Scientist: The target is an RNA-binding S4 domain-containing protein from Rhodobacterales: MSQEARLRVDKWLWQARFFKTRGLAAELVGSGQLRLNGAHVRKAAQVVKPGDTLTFPQGGRIRVIRVLGIGTRRGPAPEAQALYHDLTPEVPRDPAAPAAGPAPSRRERDRARALKRSALE

The starting nanobody, numbered sequentially along its chain, is: QVQLVESGGGLVQPGGSLRLSCAASGSTSIYIGRGWYRQAPGKQRELVAHIFPNGDTNYADSVKGRFTISRDNAKNTVYLQMNSLKPEDTAVYYCNELGVDSSSLYGRNVKYTDSWGQGTQVTVSS

This is the structural model for those sequences.
Amino acid sequence: MSQEARLRVDKWLWQARFFKTRGLAAELVGSGQLRLNGAHVRKAAQVVKPGDTLTFPQGGRIRVIRVLGIGTRRGPAPEAQALYHDLTPEVPRDPAAPAAGPAPSRRERDRARALKRSALE
Amino acid sequence: QVQLVESGGGLVQPGGSLRLSCAASGSTSIYIGRGWYRQAPGKQRELVAHIFPNGDTNYADSVKGRFTISRDNAKNTVYLQMNSLKPEDTAVYYCNELGVDSSSLYGRNVKYTDSWGQGTQVTVSS
Repeated sequence: MSQEARLRVDKWLWQARFFKTRGLAAELVGSGQLRLNGAHVRKAAQVVKPGDTLTFPQGGRIRVIRVLGIGTRRGPAPEAQALYHDLTPEVPRDPAAPAAGPAPSRRERDRARALKRSALE
Repeated sequence: QVQLVESGGGLVQPGGSLRLSCAASGSTSIYIGRGWYRQAPGKQRELVAHIFPNGDTNYADSVKGRFTISRDNAKNTVYLQMNSLKPEDTAVYYCNELGVDSSSLYGRNVKYTDSWGQGTQVTVSS
């Protein structure tokens, strides 16, 4: 019986609490910086459904979000967080390796932990 | 800059299988994943499958249950296992890597750093 729910992407972003207002969400969508399943979104009327993936800038970082559900309202934060799975890549913070390369060896990880411990103490 | 090399395309009978490979070299500052798109003659390029940095996957509805995306991080290679192939799967398949230039996050507009392979033909015909 259940029908697959759909919602305008700008409303969904507001409902999920990525933006304080629907106007800010619509502004992002209209800017062309939102991607839906890897494709640029050009129309504010674009809809999303569960299983779709959104990529967009927010709060000085890039967000990668899988839609899990369509809500009925903009509820409190725990309700909003249940609408999505956060796939946002973590930005590396360890400066131990100065150049891009293979994954750090065991020795490199041990050294980074030792340096971090000494800075805390 | 990321460079992508696809392989594994070819001619196959309906119901058959193919495995595409996409090896990458180079790097991007924020890696969002790698995937496969396809484009049939006269049609728009469409997502087939994508694998994210944490291993999660996304599939087009038309390929769910038949195609599997996977990766080998040691070889920096992503695979697409295509089973139960149909004539409508005939297309050029493109490997894509999605990334973001981290320095652009301080400006007004984010800069996506997509990389694309040159494509590999898949033909499903009897």

All structures and binding outcomes here are computed, and none is measured.

What does G33F+Y106S do in the first round?

Colleague: It is predicted to improve binding and becomes the incumbent, the design to beat. In CDR1, Gly33 had no lasting contact, whereas Phe33 rests against target Gly38, whose lack of a side chain leaves room for a ring. CDR3 position 106 makes no stable contact as either residue. The ring is the likelier contributor, though the substitutions aren't tested separately.

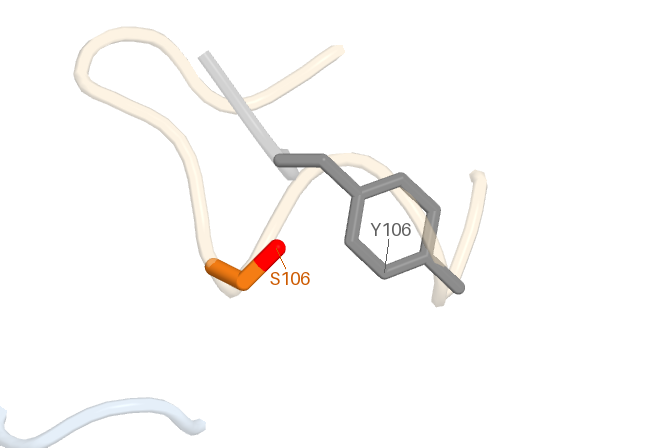
Y106S, with no target residue near enough to draw; close-ups show old side chains in gray, new ones in orange and target residues in blue. In every panel, a dashed line is a polar contact in that particular model; the discussion ignores those that don't recur across predictions.

Scientist: What about S103G+L105G, both in CDR3?

Colleague: The modelled interaction gets much weaker. Position 103 stays clear of the target, but Gly105 loses the leucine's packing against target Arg61. The pose shifts, and binder Ile30 leaves target Ile62. The glycines may also make the loop too flexible.

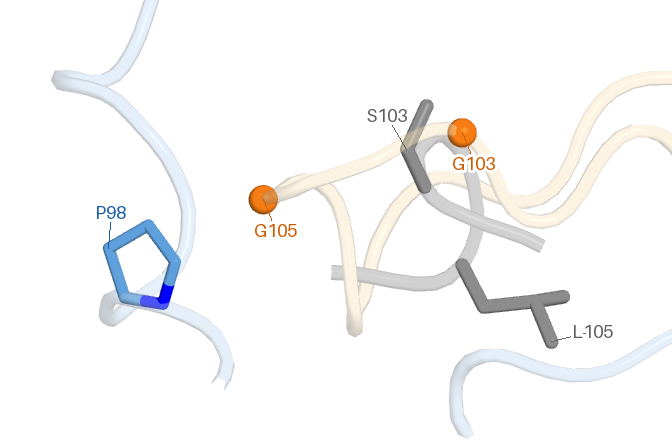
L105G+S103G, with target Pro98.

Scientist: How does I30T+L98Y fare?

Colleague: It is strongly disfavored by the calculation. Binder Ile30 lay against target Ile62 and Val91, while the smaller, polar Thr30 only grazes Pro95. In CDR3, Tyr98 presses on target Arg35 and Ile62, where leucine had little contact. The nanobody docks differently, so lost hydrophobic packing and added bulk are both plausible causes.

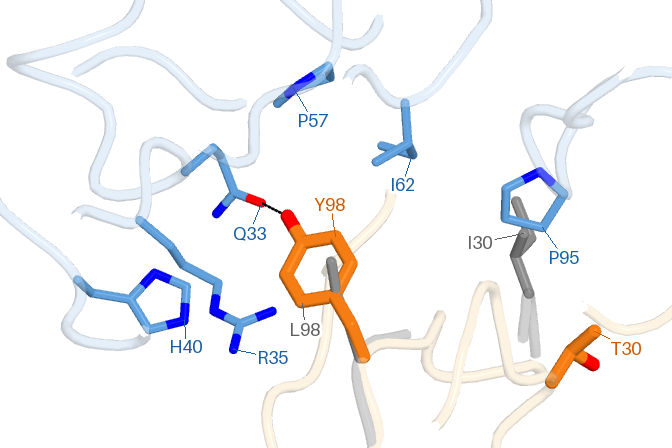
L98Y+I30T, with target Gln33, Arg35, His40, Pro57, Ile62 and Pro95.

Scientist: And F52L+Y112F?

Colleague: That is expected to hurt badly. The complex can't be placed reliably, so the new contacts are unknown. In CDR2, Phe52 covered target Thr53, Val64 and Leu87, which leucine may fill less well. In CDR3, Tyr112 hydrogen-bonded to the backbone of target Gln33 and Thr55, and phenylalanine has no hydroxyl to offer.

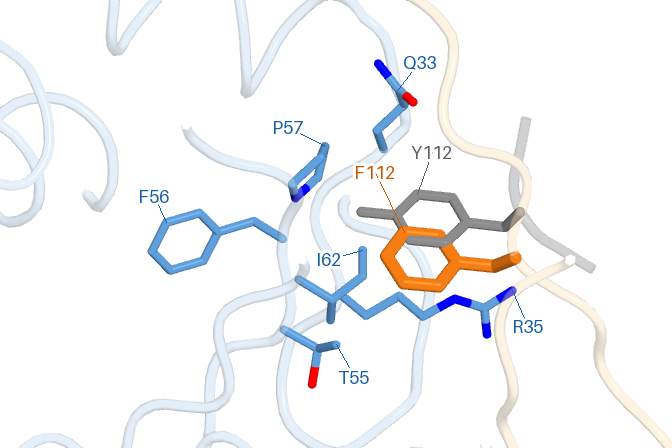
Y112F, with target Gln33, Arg35, Thr55, Pro57 and Ile62.

Scientist: What happens with Y31F+F52Y?

Colleague: The modelled interaction gets stronger, and this becomes the incumbent. Binder residue 31 just brushes target Pro89 either way, and Tyr52 covers the same Thr53, Val64 and Leu87 patch on the target. The pose shifts, but these contacts don't explain the gain.

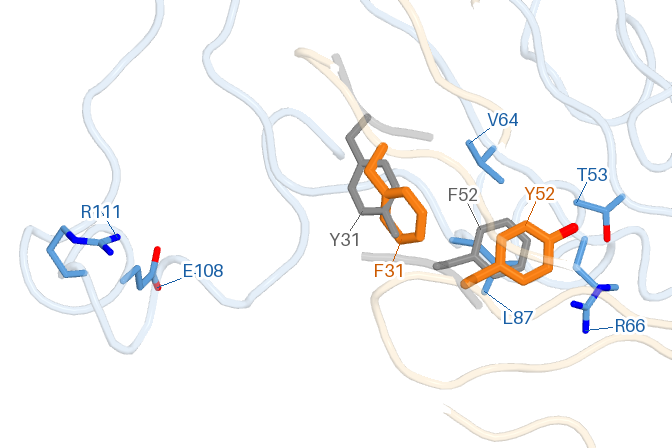
F52Y+Y31F, with target Thr53, Val64, Arg66 and Leu87.

Scientist: Where does V100T+L105F lead?

Colleague: It is predicted to destabilize the complex considerably. In CDR3, Thr100 still meets target Ile62, but brings a hydroxyl to a hydrophobic neighbor. Phe105 lies against target Pro92, whereas leucine lay against Arg61. As the pose shifts, binder Phe33 leaves target Gly38, and binder Asn109 loses its hydrogen bond to target Gln33.

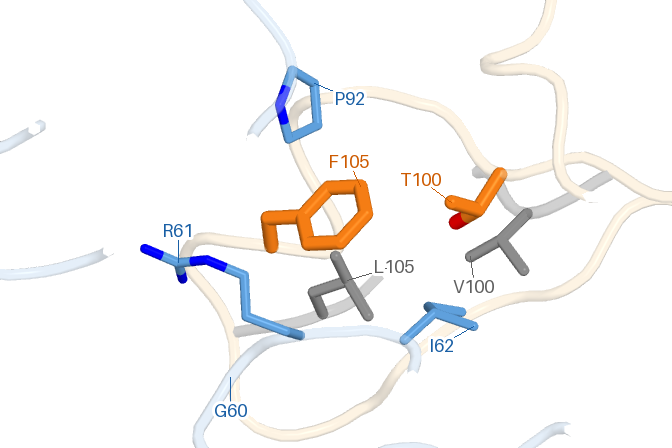
L105F+V100T, with target Gly60, Arg61, Ile62 and Pro92.

Scientist: How about I32Y+N109Q?

Colleague: Predicted binding is about the same, so the incumbent stays. In CDR1, Tyr32 keeps the isoleucine's contacts with target Ile62, Val64 and Pro89. The longer Gln109 gives up the hydrogen bond to target Gln33 and lies against Gly60. In the shifted pose, binder Tyr52 gains a hydrogen bond to target Thr53 while binder Val100 and Leu105 lose packing, so gains and losses may cancel.

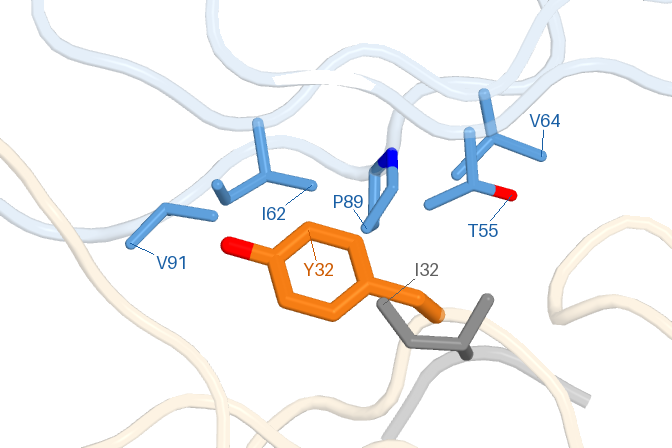
I32Y, with target Thr55, Ile62, Val64, Pro89 and Val91.

Scientist: What comes of F31L+N54Q?

Colleague: The pair is favored by the calculation and is carried forward as the incumbent. In CDR2, Asn54 only skimmed target His85 and Leu87, but Gln54 hydrogen-bonds to the backbone of target Thr88. Its extra methylene plausibly supplies the reach. Binder Leu31 remains at the fringe of target Pro89. The pose also shifts, bringing binder Leu98 onto target Arg35, so the new bond may be only part of the explanation.

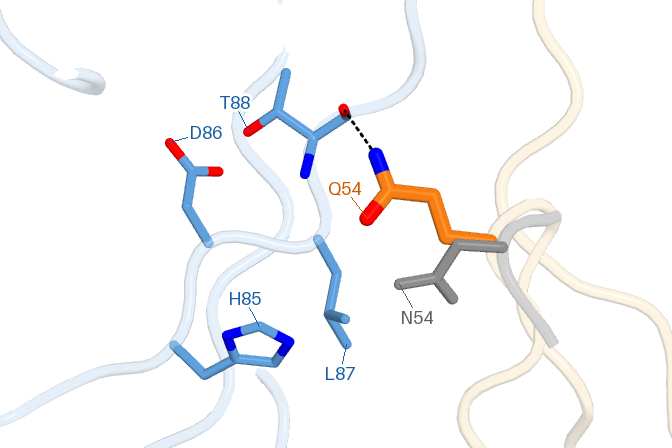
N54Q, with target His85, Asp86, Leu87 and Thr88.

Scientist: What does L98D+L105T do?

Colleague: It is predicted to impair binding severely. Asp98 replaces packing on target Arg35 with a salt bridge, and Thr105 keeps contact with target Arg61 and Ile62 while adding a backbone hydrogen bond to Arg61. However, the pose shifts, and binder Asn109, Val110 and Tyr112 each lose contacts with target Gln33. The new polar bonds may not repay that loss or the cost of shedding water.

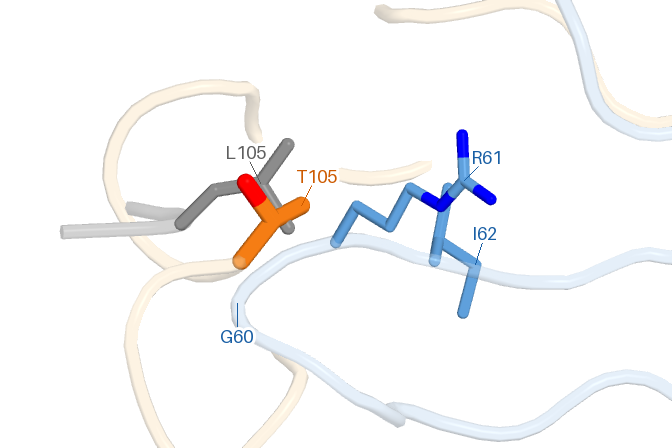
L105T, with target Gly60, Arg61 and Ile62.

Scientist: And D56N+S103I?

Colleague: The calculation disfavors it heavily. In CDR2, Asn56 sits against target Leu87 as aspartate did, though without the negative charge. Binder Ile103 reaches target Ile62, where serine made no lasting contact. It may displace its neighbors, since the pose shifts, binder Leu105 leaves target Arg61, and binder Asn109 loses its bond to target Gln33.

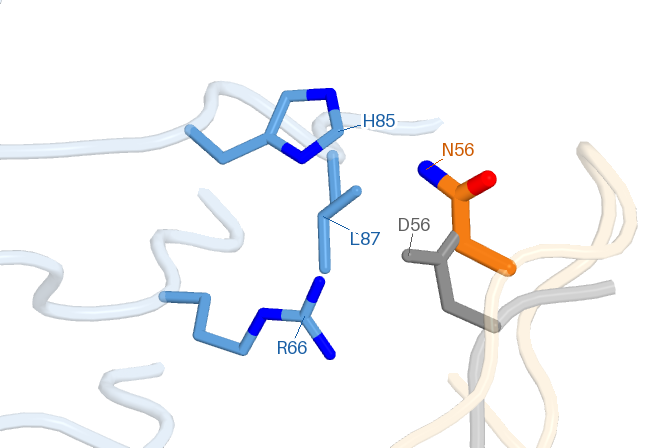
D56N, with target Arg66, His85 and Leu87.

Scientist: How does L98Y+L105I turn out?

Colleague: The modelled interaction becomes far weaker. Tyr98 adds a hydrogen bond to the existing packing on target Arg35, while Ile105 keeps target Arg61 but loses Ile62. Binder Ile32 also comes off target Ile62. Both rounds with Tyr98 fare poorly, hinting that the ring is too bulky there, although it never appears alone.

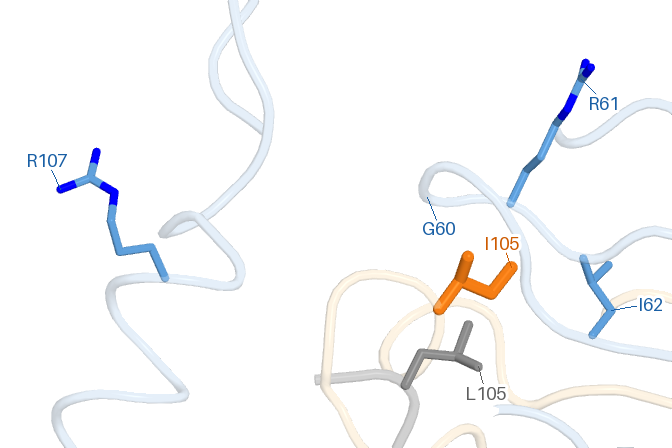
L105I, with target Gly60, Arg61, Ile62 and Arg107.

Scientist: What about S103A+L105V?

Colleague: The calculation sees little difference, and the incumbent is kept. Like serine, Ala103 has no persistent contact. Val105 holds target Arg61 but lets go of Ile62, and binder Val110 stops packing against target Gln33. The previous round shared those losses, which suggests that they alone don't explain its decline.

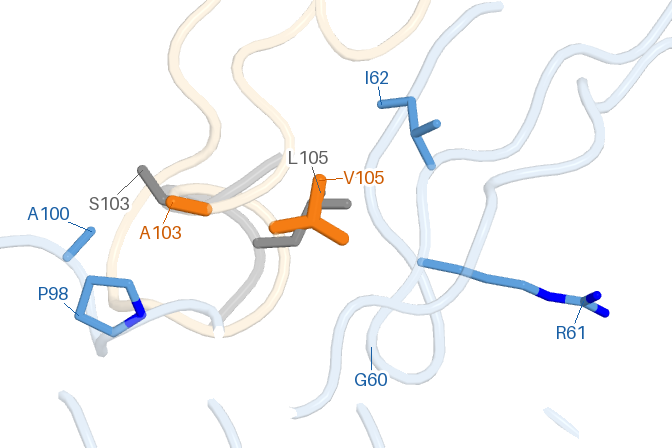
L105V+S103A, with target Gly60, Arg61, Ile62, Pro98 and Ala100.

Scientist: What is the outcome for N109K+Y112I?

Colleague: It is expected to hurt a great deal. Lys109 loses hold of target Gln33. Tyr112 spanned target Gln33, Arg35, Thr55 and Ile62, whereas Ile112 keeps only Ile62 and forms none of the tyrosine's hydrogen bonds. The pose shifts, and binder Val110 loses its backbone bond to target Gln33. Since the round with Gln109 tolerated losing that position's bond, the tyrosine is the likelier cause.

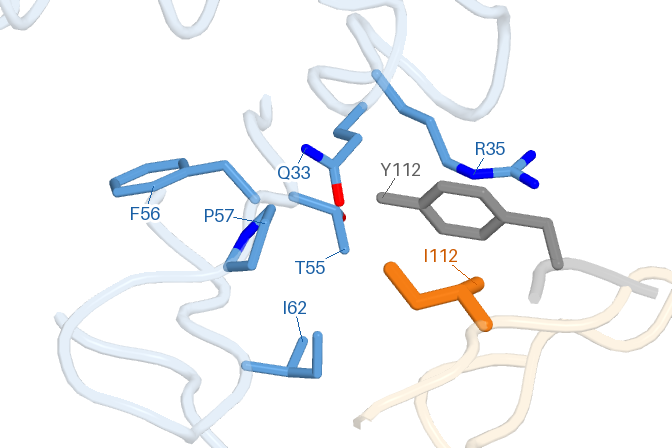
Y112I, with target Gln33, Arg35, Thr55, Pro57 and Ile62.

Scientist: And F33N+V100M?

Colleague: Predicted binding is greatly impaired. The small, polar Asn33 loses the ring's contact with target Gly38. The longer Met100 extends to target Arg61 as well as Ile62, but the pose shifts and binder Gln54 loses its bond to target Thr88. Contacts gained in both the first and eighth rounds thus disappear, which may account for the drop.

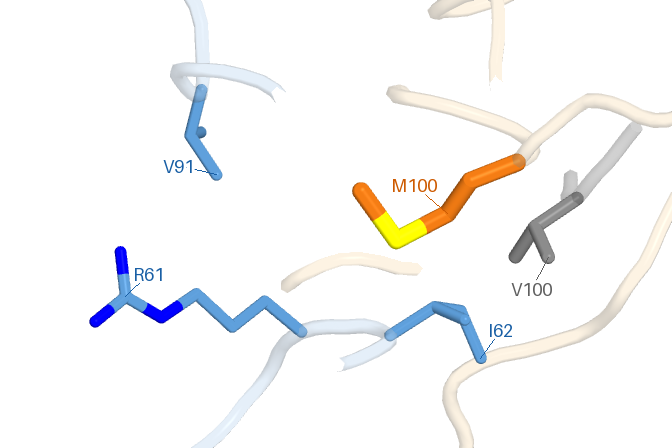
V100M, with target Arg61, Ile62 and Val91.

Scientist: What does I32V+Y52F give?

Colleague: The modelled interaction gets weaker. Val32, a carbon shorter than isoleucine, keeps target Thr55 and Val64 but no longer reaches Ile62. Phe52 covers the same patch as tyrosine, and binder Leu98 slips off target Arg35. Thinner packing could be responsible, though this also reverses a substitution from a favored round.

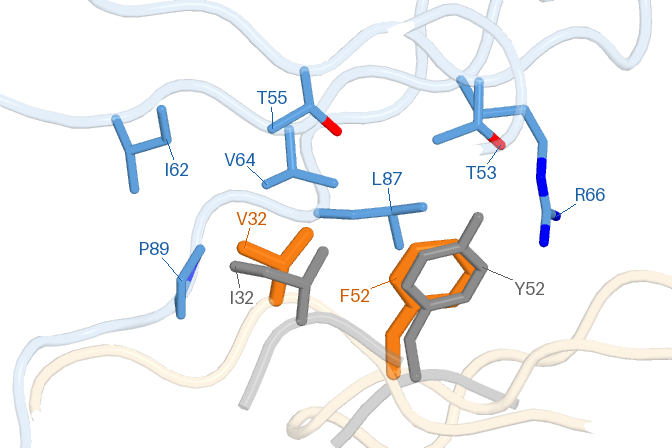
Y52F+I32V, with target Thr53, Thr55, Ile62, Val64 and Leu87.

Scientist: How does H50N+D56S, in CDR2, compare?

Colleague: It is predicted to destabilize the complex markedly. His50 lay against target Asn37, which the smaller Asn50 hardly reaches. Ser56 stays on target Leu87 and gains a hydrogen bond to Arg66. Both rounds that remove Asp56 fare poorly, so its charge may matter near that arginine. The two formed a salt bridge in the starting design, although the incumbent shows none.

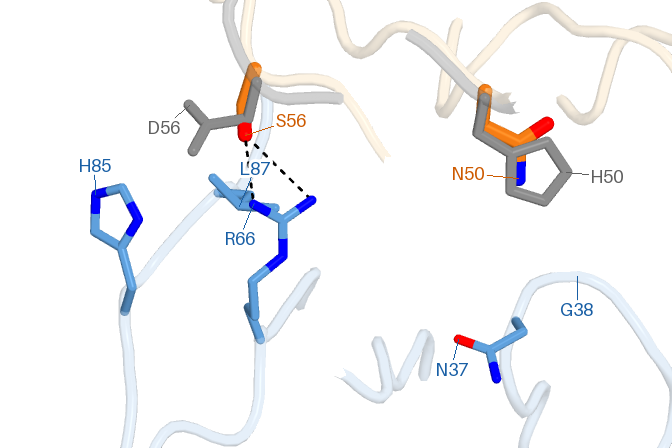
D56S+H50N, with target Asn37, Gly38, Arg66, His85 and Leu87.

Scientist: What happens with Y52W+D114R?

Colleague: That is expected to hurt. Trp52 occupies the same target patch of Thr53, Val64 and Leu87. In CDR3, Asp114 formed a salt bridge with target Arg35, whereas Arg114 puts a positive charge beside it. Repulsion probably outweighs the new hydrogen bond from Arg114 to the backbone of target Gly38, though the larger ring could contribute.

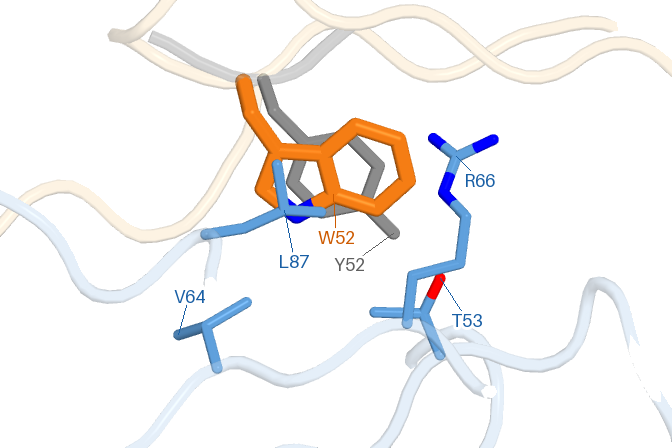
Y52W, with target Thr53, Val64, Arg66 and Leu87.

Scientist: Which design comes out best overall?

Colleague: The incumbent from round eight, carrying Y31L+G33F+F52Y+N54Q+Y106S. It is predicted to bind far better than the starting nanobody, with a confidently modelled interface.

Its sequence is: QVQLVESGGGLVQPGGSLRLSCAASGSTSILIFRGWYRQAPGKQRELVAHIYPQGDTNYADSVKGRFTISRDNAKNTVYLQMNSLKPEDTAVYYCNELGVDSSSLSGRNVKYTDSWGQGTQVTVSS

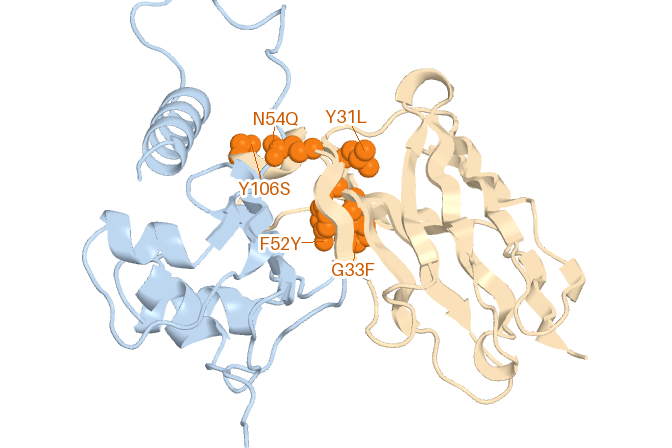
The whole final complex, with the target pale blue, the binder pale orange and side chains that differ from the start as orange spheres.

Scientist: So what does this target want from a binder?

Colleague: The predictions favor hydrophobic cover for its strands, with polar anchors around them. Binder Ile32, Val100 and Leu105 gather around target Ile62, with tyrosine at 32 and valine at 105 tolerated in their pairings. Binder Ile30 covers target Pro89 and Val91. An aromatic ring at binder position 52, with tyrosine in the best design, suits target Thr53, Val64 and Leu87, while binder Phe33 and His50 lie against target Gly38 and Asn37.

Among the anchors, the predictions favor binder Tyr112 for the backbone of target Gln33 and Thr55, backbone bonds from binder residues 108 and 110 to Gln33, and binder Gln54 for target Thr88. They also favor binder Asp114 and Leu98 beside target Arg35, and keeping binder Asp56.

They disfavor positive charge beside target Arg35, tyrosine at binder position 98, glycines at 103 and 105, and polar replacements for the binder's hydrophobic contacts. These preferences are inferred from paired substitutions, but repeatedly a new hydrogen bond or salt bridge fails to improve predicted binding when established contacts are lost alongside it.